Side-chain changes in a minibinder modelled against an Edaphocola thioredoxin family protein

The starting design was a helical minibinder of 90 residues, which lay with its second and third helices against a thioredoxin family protein from Edaphocola. All structures, and all gains or losses in binding, were computed rather than measured.

Target sequence: MSTFISGLISLLLLMAPPDKQHLSRFTEQASKEHKYIAVYFSGSDWCSHCHYFNNHVLQKDSIQQLINTYYVYYNADFPQRKKLPPEDKQLNDAWAEVLNPDGVFPMLVICDEQLQVKSRITRAHAIEAVTDTLKKYSNW

Starting design: DEIIRQFREAMRIVRIIRRYASREDARNLSRVYRQLERMRRRYERMKRRGSYYLEYYEYDLSQHLEIYDIILRIIAYLLLGPERYYRVIQ

Co-folded model of the target and the binder:
Amino acid sequence: MSTFISGLISLLLLMAPPDKQHLSRFTEQASKEHKYIAVYFSGSDWCSHCHYFNNHVLQKDSIQQLINTYYVYYNADFPQRKKLPPEDKQLNDAWAEVLNPDGVFPMLVICDEQLQVKSRITRAHAIEAVTDTLKKYSNW
Amino acid sequence: DEIIRQFREAMRIVRIIRRYASREDARNLSRVYRQLERMRRRYERMKRRGSYYLEYYEYDLSQHLEIYDIILRIIAYLLLGPERYYRVIQ
Repeated sequence: MSTFISGLISLLLLMAPPDKQHLSRFTEQASKEHKYIAVYFSGSDWCSHCHYFNNHVLQKDSIQQLINTYYVYYNADFPQRKKLPPEDKQLNDAWAEVLNPDGVFPMLVICDEQLQVKSRITRAHAIEAVTDTLKKYSNW
Repeated sequence: DEIIRQFREAMRIVRIIRRYASREDARNLSRVYRQLERMRRRYERMKRRGSYYLEYYEYDLSQHLEIYDIILRIIAYLLLGPERYYRVIQ
């Protein structure tokens, strides 16, 4: 009886929100390649501001070149009208818990391999400020 | 707010049953309580911001809290026994 009760309590602890263990392949890659991590939080099927940010900021050639050359990049997408595979949902939820606890969309977060946030870029930022920020952390 | 009610009920149950648990189980139930507090605070922050993400987060959170409720009530029934469970939890 007591072993069963302890097992149920342990199950509750295992149901904790996703944690840093799901992120290890990104942090290990960032460490090995001496790069910062850039994570883009989007809602592909509901977030019109995310589409605008993607199309007019992220997809600019200069921004793409900076990201692709100097960052470990991940798009953490949060669709409302389709279901993600469980492992993708767990990964995206883990990123949000660590980097986007307030649930801001769109947002591009820059962090290091220890998951320390260096910058948060939102739709309020001008393209020049986005570019300057990306250049600042491109010299890991 | 239904999600706030779910948090409040789960936290109430944990607080009650912790008193009837072994020393080790009581420590782990305190960890569960802190998990619930963290989840509630995150939810409240997202509500204040009015995020488009809120609807998605509410759905996911409600699913978690339903499972917490089921498991906590099973634990409560086993720790308290039927009579005390109905008096104190129900």

Binder L29 and V32 in helix 2, with I67, Y68, I71, L72, I74, I75, L78 and L79 in helix 3, covered the target's hydrophobic N-terminal helix. Further along helix 2, binder R38 and R42 formed salt bridges with target E97, and binder R45 with target D102. In the connecting loop, binder S51 hydrogen-bonded to the backbone of target G103, while nearby binder Y53 rested against target W46, F78 and F105. Each trial mutated the best design so far, called the working design.

1. Predicted binding with R49A and H64K improved. In helix 2, alanine kept the contact that arginine had made with target D102. In helix 3, lysine lay against target M15, which histidine had only grazed, and binder D60 was no longer near the like charge of target D93. Better packing and less repulsion may have helped, but neither mutation was tested alone. Both were carried forward.

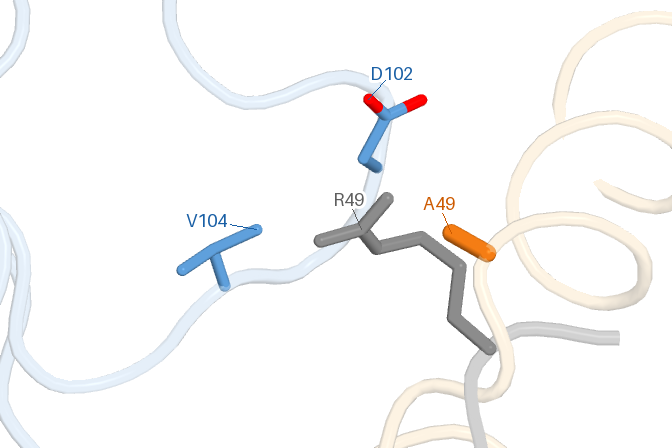
Binder R49A beside target D102 and V104, with the old side chain in gray, the new one in orange and target residues in blue. The close-ups each come from a single predicted structure, whose polar contacts are dashed; some don't hold up in repeat predictions, and the text doesn't count them.

2. The N28M and R42K variant was assessed next, and its computed binding was weaker than that of the working design. In helix 2, methionine added target I9 and S10 to the existing contact with L13. Lysine kept the salt bridge to target E97 but lost arginine's hydrogen bond to the backbone of target N100. A guanidinium group can engage several partners at once, which may explain why the pair fell short.

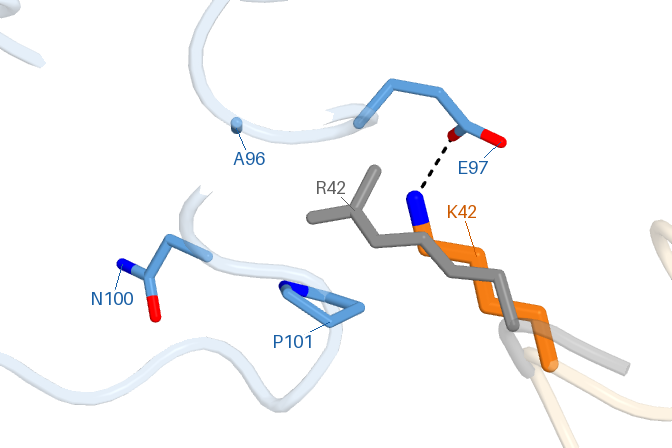
Binder R42K with target A96, E97, N100 and P101.

3. When L78M was introduced, binding was predicted to stay about the same. Both side chains reached from helix 3 to target M1, F4 and I5, suggesting that this patch accepted either nonpolar shape. Leucine was retained.

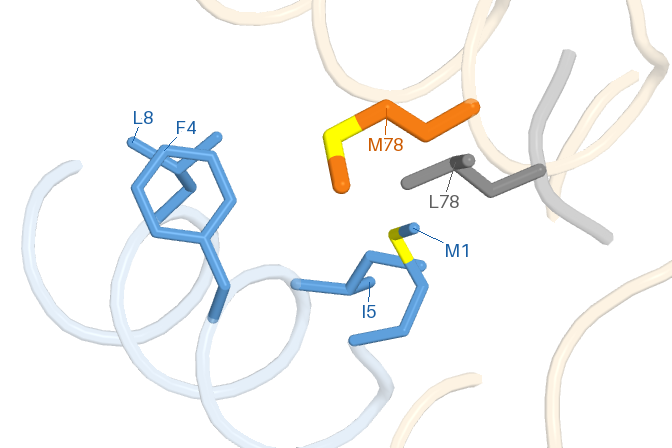
Binder L78M with target M1, F4, I5 and L8.

4. For the N28Y and Y56S variant, predicted affinity fell relative to the working design. Tyrosine at binder position 28 touched only target L13, as asparagine had. Serine in helix 3 scarcely reached target Q80, giving up the hydrogen bond and packing of binder Y56. That loss was a plausible cause, although the mutations were not separated, and both were discarded.

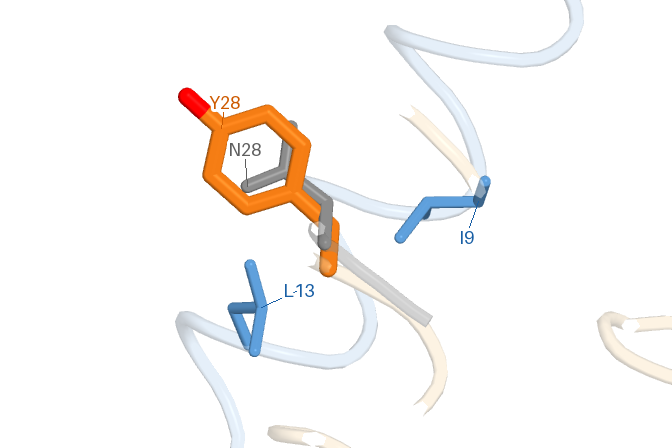
Binder N28Y near target I9 and L13.

5. Modelled binding with Q35N and I75V held. The shorter amide in helix 2 lost its hydrogen bond to the backbone of target L12 and shifted from target L13 and A16 to A16 and P17. Binder Y68 gained a bond to that same backbone, perhaps compensating. Valine in helix 3 still covered target L8 and I9. Neither mutation was adopted.

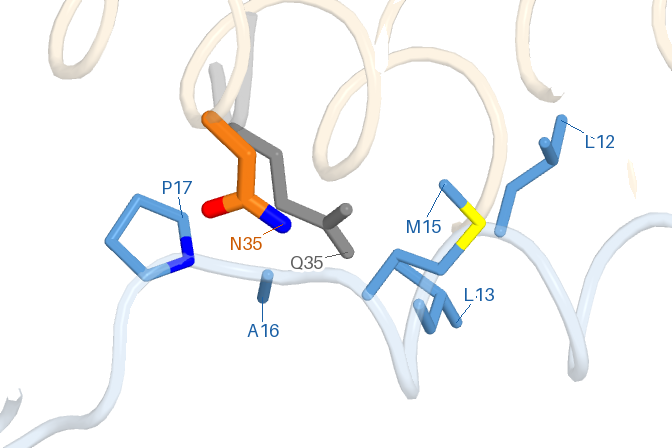
Binder Q35N with target L12, L13, M15, A16 and P17.

6. The variant carrying Q35Y and M46H, both in helix 2, was predicted to bind more weakly than the working design. Tyrosine gave up the bond to target L12 and lay on target A16 and P17, much as asparagine had without apparent cost. Histidine stayed against target D102 and added a hydrogen bond to the backbone of target P101. The contacts did not readily explain the decline, and the pair was dropped.

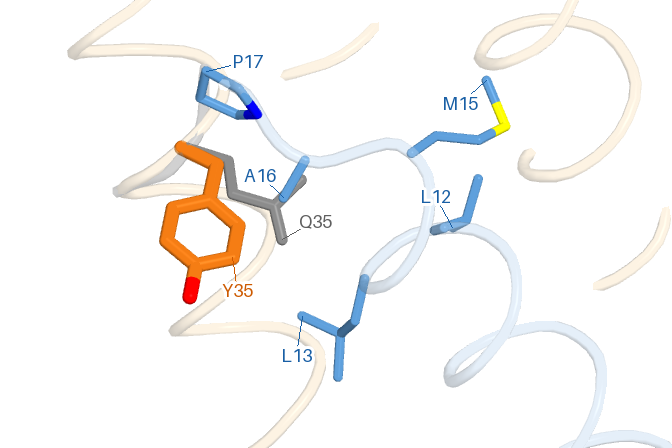
Binder Q35Y with target L12, L13, M15, A16 and P17.

7. When M39I and I71V were introduced, computed binding improved. Isoleucine in helix 2 still met target P17, and valine in helix 3 still met target L8 and L12. Elsewhere, binder R42 and K64 gained hydrogen bonds to the backbones of target P101 and M15, respectively. The more compact side chains may have let the helices settle more favorably. Both entered the working design.

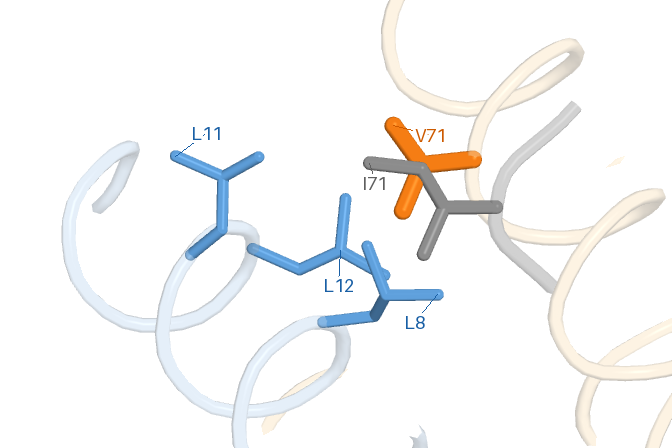
Binder I71V beside target L8, L11 and L12.

8. For the K64W and Y68N variant, predicted affinity fell sharply. In helix 3, tryptophan kept the backbone bond to target M15 and spread over target A16, P17 and P18, whereas asparagine touched target L12 but lost tyrosine's contact with M15. The binder shifted, and its R38 lost the salt bridge to target E97. The added contacts apparently could not offset these disturbances, and neither mutation was kept.

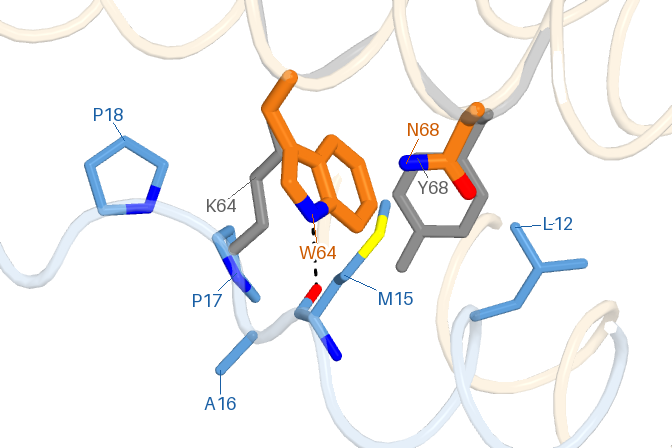
Binder K64W and Y68N with target L12, M15, A16, P17 and P18, the old binder superimposed on the new pose.

9. Predicted binding with Y52P improved greatly. In the working design this loop tyrosine had no consistent contact with the target, whereas proline sat against target W46. Proline rings pack well on aromatic faces and also restrict the backbone, so the gain may have reflected both the contact and a stiffer turn into helix 3. This single mutation was carried forward.

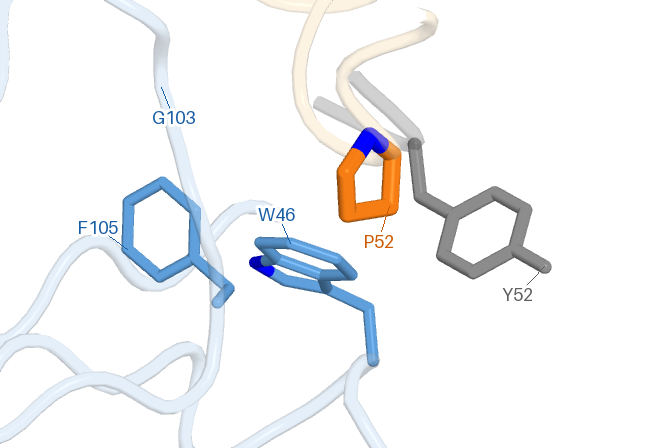
Binder Y52P with target W46, G103 and F105.

10. The K64E variant was assessed, and its modelled binding was far weaker than that of the working design. Lysine had lain along target M15 and hydrogen-bonded to its backbone, but glutamate only brushed target M15 and K89. A carboxylate cannot donate a hydrogen bond to a backbone carbonyl, and the shorter side chain offers less nonpolar surface, which probably contributed. Lysine stayed.

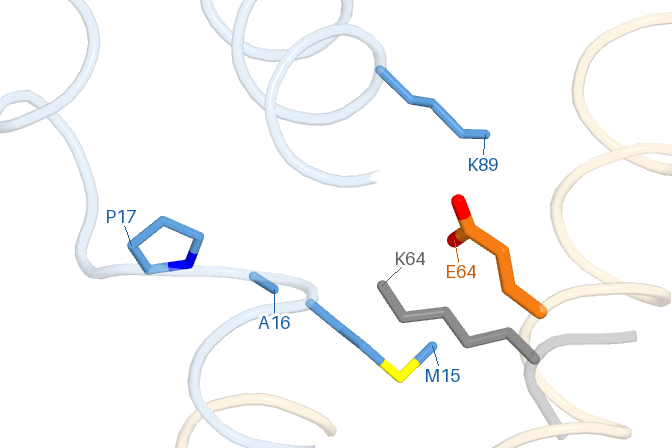
Binder K64E with target M15, A16, P17 and K89.

11. When S51G and I74L were introduced, binding was predicted to weaken greatly. Glycine removed the loop serine's packing and backbone hydrogen bond at target G103, while leucine in helix 3 preserved the contact with target L8. Binder P52 gained a backbone bond to target Q80, but binder K64 lost its bond to target M15. A looser loop was a plausible explanation, though leucine could not be cleared, and both were rejected.

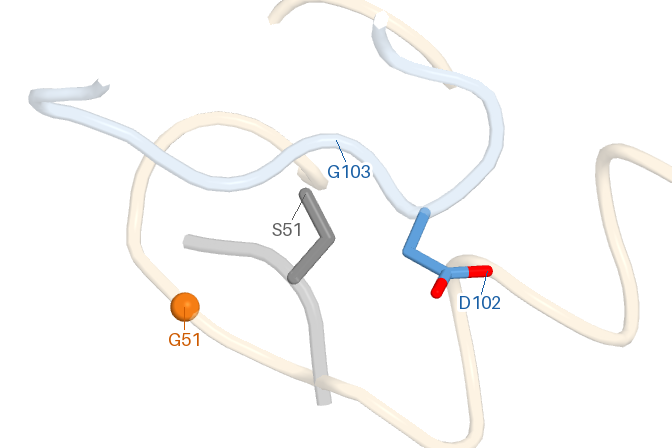
Binder S51G beside target D102 and G103.

12. For the V32I and D60E variant, computed affinity stayed level. Isoleucine in helix 2 reached target I9 as well as L12 and L13. Glutamate in helix 3 formed a salt bridge with target K89, which aspartate had hardly reached. These additions brought no net benefit, possibly because pairing exposed charges costs them hydration, and the working design was unchanged.

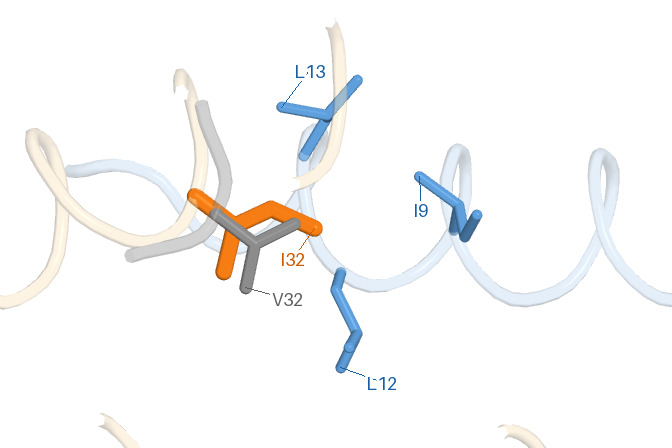
Binder V32I with target I9, L12 and L13.

13. Predicted binding with A49L and L72N worsened greatly. Leucine at binder position 49 touched target D102, as alanine and arginine had. Asparagine in helix 3 all but lost the contact that binder L72 had made with target L12. A polar amide probably suited this hydrophobic surface poorly, although its effect was not isolated. The pair was set aside.

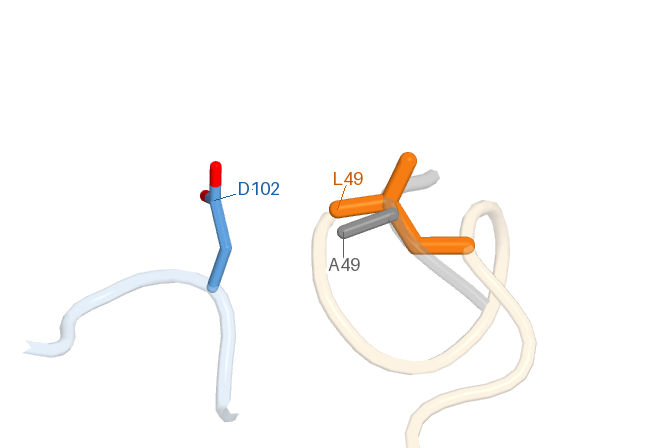
Binder A49L beside target D102.

14. The Q63P and L78M variant came next, and its computed binding was far weaker than that of the working design. Neither residue at binder position 63 held a lasting target contact, and methionine still met target F4 and I5. Because L78M alone had been neutral earlier, proline was the likelier cause, presumably by distorting helix 3. Binder Q35 and R42 also lost their bonds to the backbones of target L12 and N100. Neither mutation was retained.

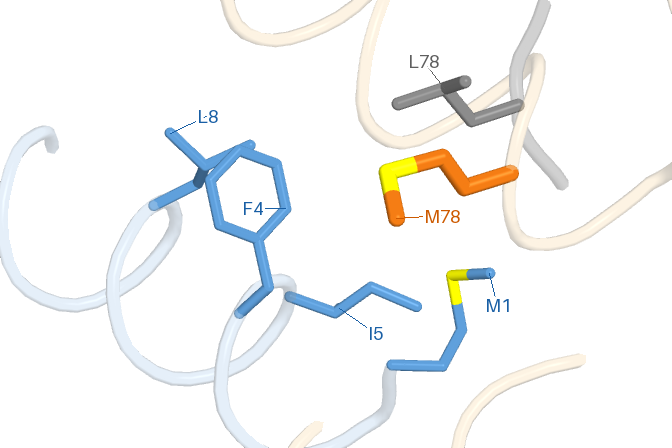
Binder L78M near target M1, F4, I5 and L8.

15. When L29M and I75D were introduced, predicted binding weakened drastically. Binder L29 had rested on target I9, and binder I75 on target L8 and I9. The variant could not be placed reliably on the target, so its contacts were unknown. The cost of burying a charge among nonpolar residues was a reasonable but unproven explanation, and the pair was discarded.

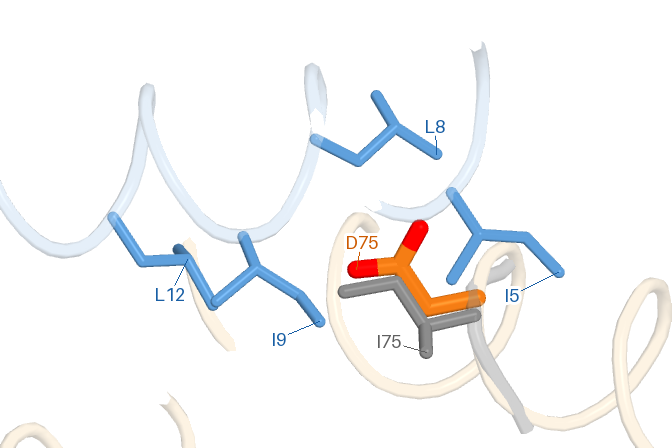
Binder I75D with target I5, L8, I9 and L12, the variant superimposed on the earlier design's pose.

16. For the V88L variant, modelled affinity stayed level. This position lay in helix 4, where neither side chain engaged the target consistently. The contact between binder P52 and target W46 dropped out without evident penalty, a caution against crediting proline's benefit to that contact alone. Valine was kept.

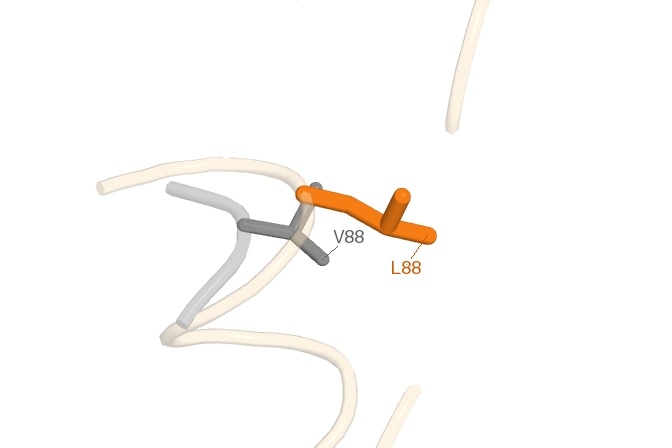
Binder V88L, with no target residue close enough to be drawn.

17. Predicted binding with Y68L worsened greatly. Tyrosine in helix 3 had spanned target L12 and M15, whereas leucine reached only L12. Binder Q35 and R42 also lost hydrogen bonds to the backbones of target L12 and P101. Asparagine had likewise missed target M15, suggesting that this site needed tyrosine's reach and shape, beyond hydrophobicity alone. Tyrosine was retained.

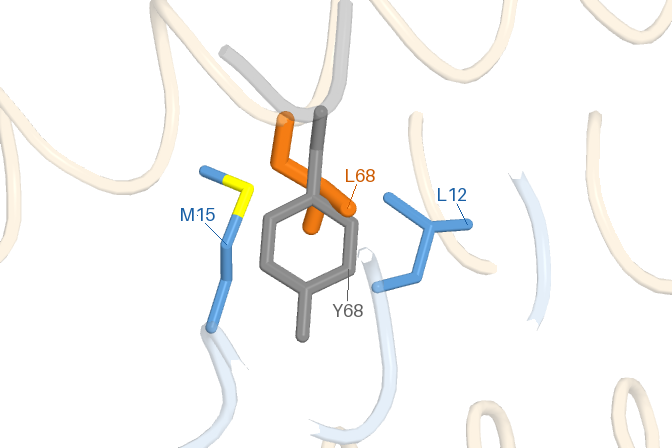
Binder Y68L with target L12 and M15.

The best design overall was the one reached in trial 9, carrying M39I, R49A, Y52P, H64K and I71V. It was predicted to bind far better than the starting design, and its interface was modelled with confidence.

Final design: DEIIRQFREAMRIVRIIRRYASREDARNLSRVYRQLERIRRRYERMKRAGSPYLEYYEYDLSQKLEIYDIVLRIIAYLLLGPERYYRVIQ

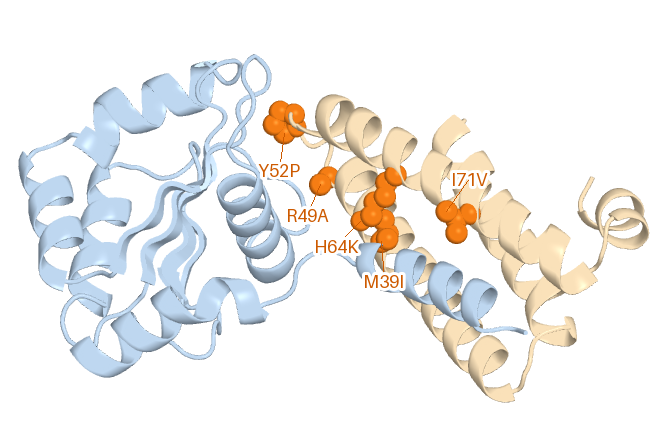
The final complex, with the target in pale blue, the binder in pale orange and side chains that differ from the start as orange spheres.

Against this target, the predictions favored a broad nonpolar face over the N-terminal helix, supplied by binder L29, V32, I67, V71, L72, I74, I75, L78 and L79. Conservative exchanges at binder positions 32, 75 and 78 were tolerated. Single mutations gave the clearest preferences: tyrosine at binder position 68 to span target L12 and M15, lysine over glutamate at 64 to engage target M15, and proline at 52 beside target W46. Paired mutations gave less direct support for serine at binder position 51 against target G103, tyrosine at 56 against target Q80, arginine at 42 to link target E97 with the nearby backbone, and compact branched residues at 39 and 71. The predictions argued against polar or charged residues at binder positions 72 and 75, glycine at 51 and proline within helix 3, though each was tried alongside another mutation. Extra contacts alone did not reliably improve predicted binding.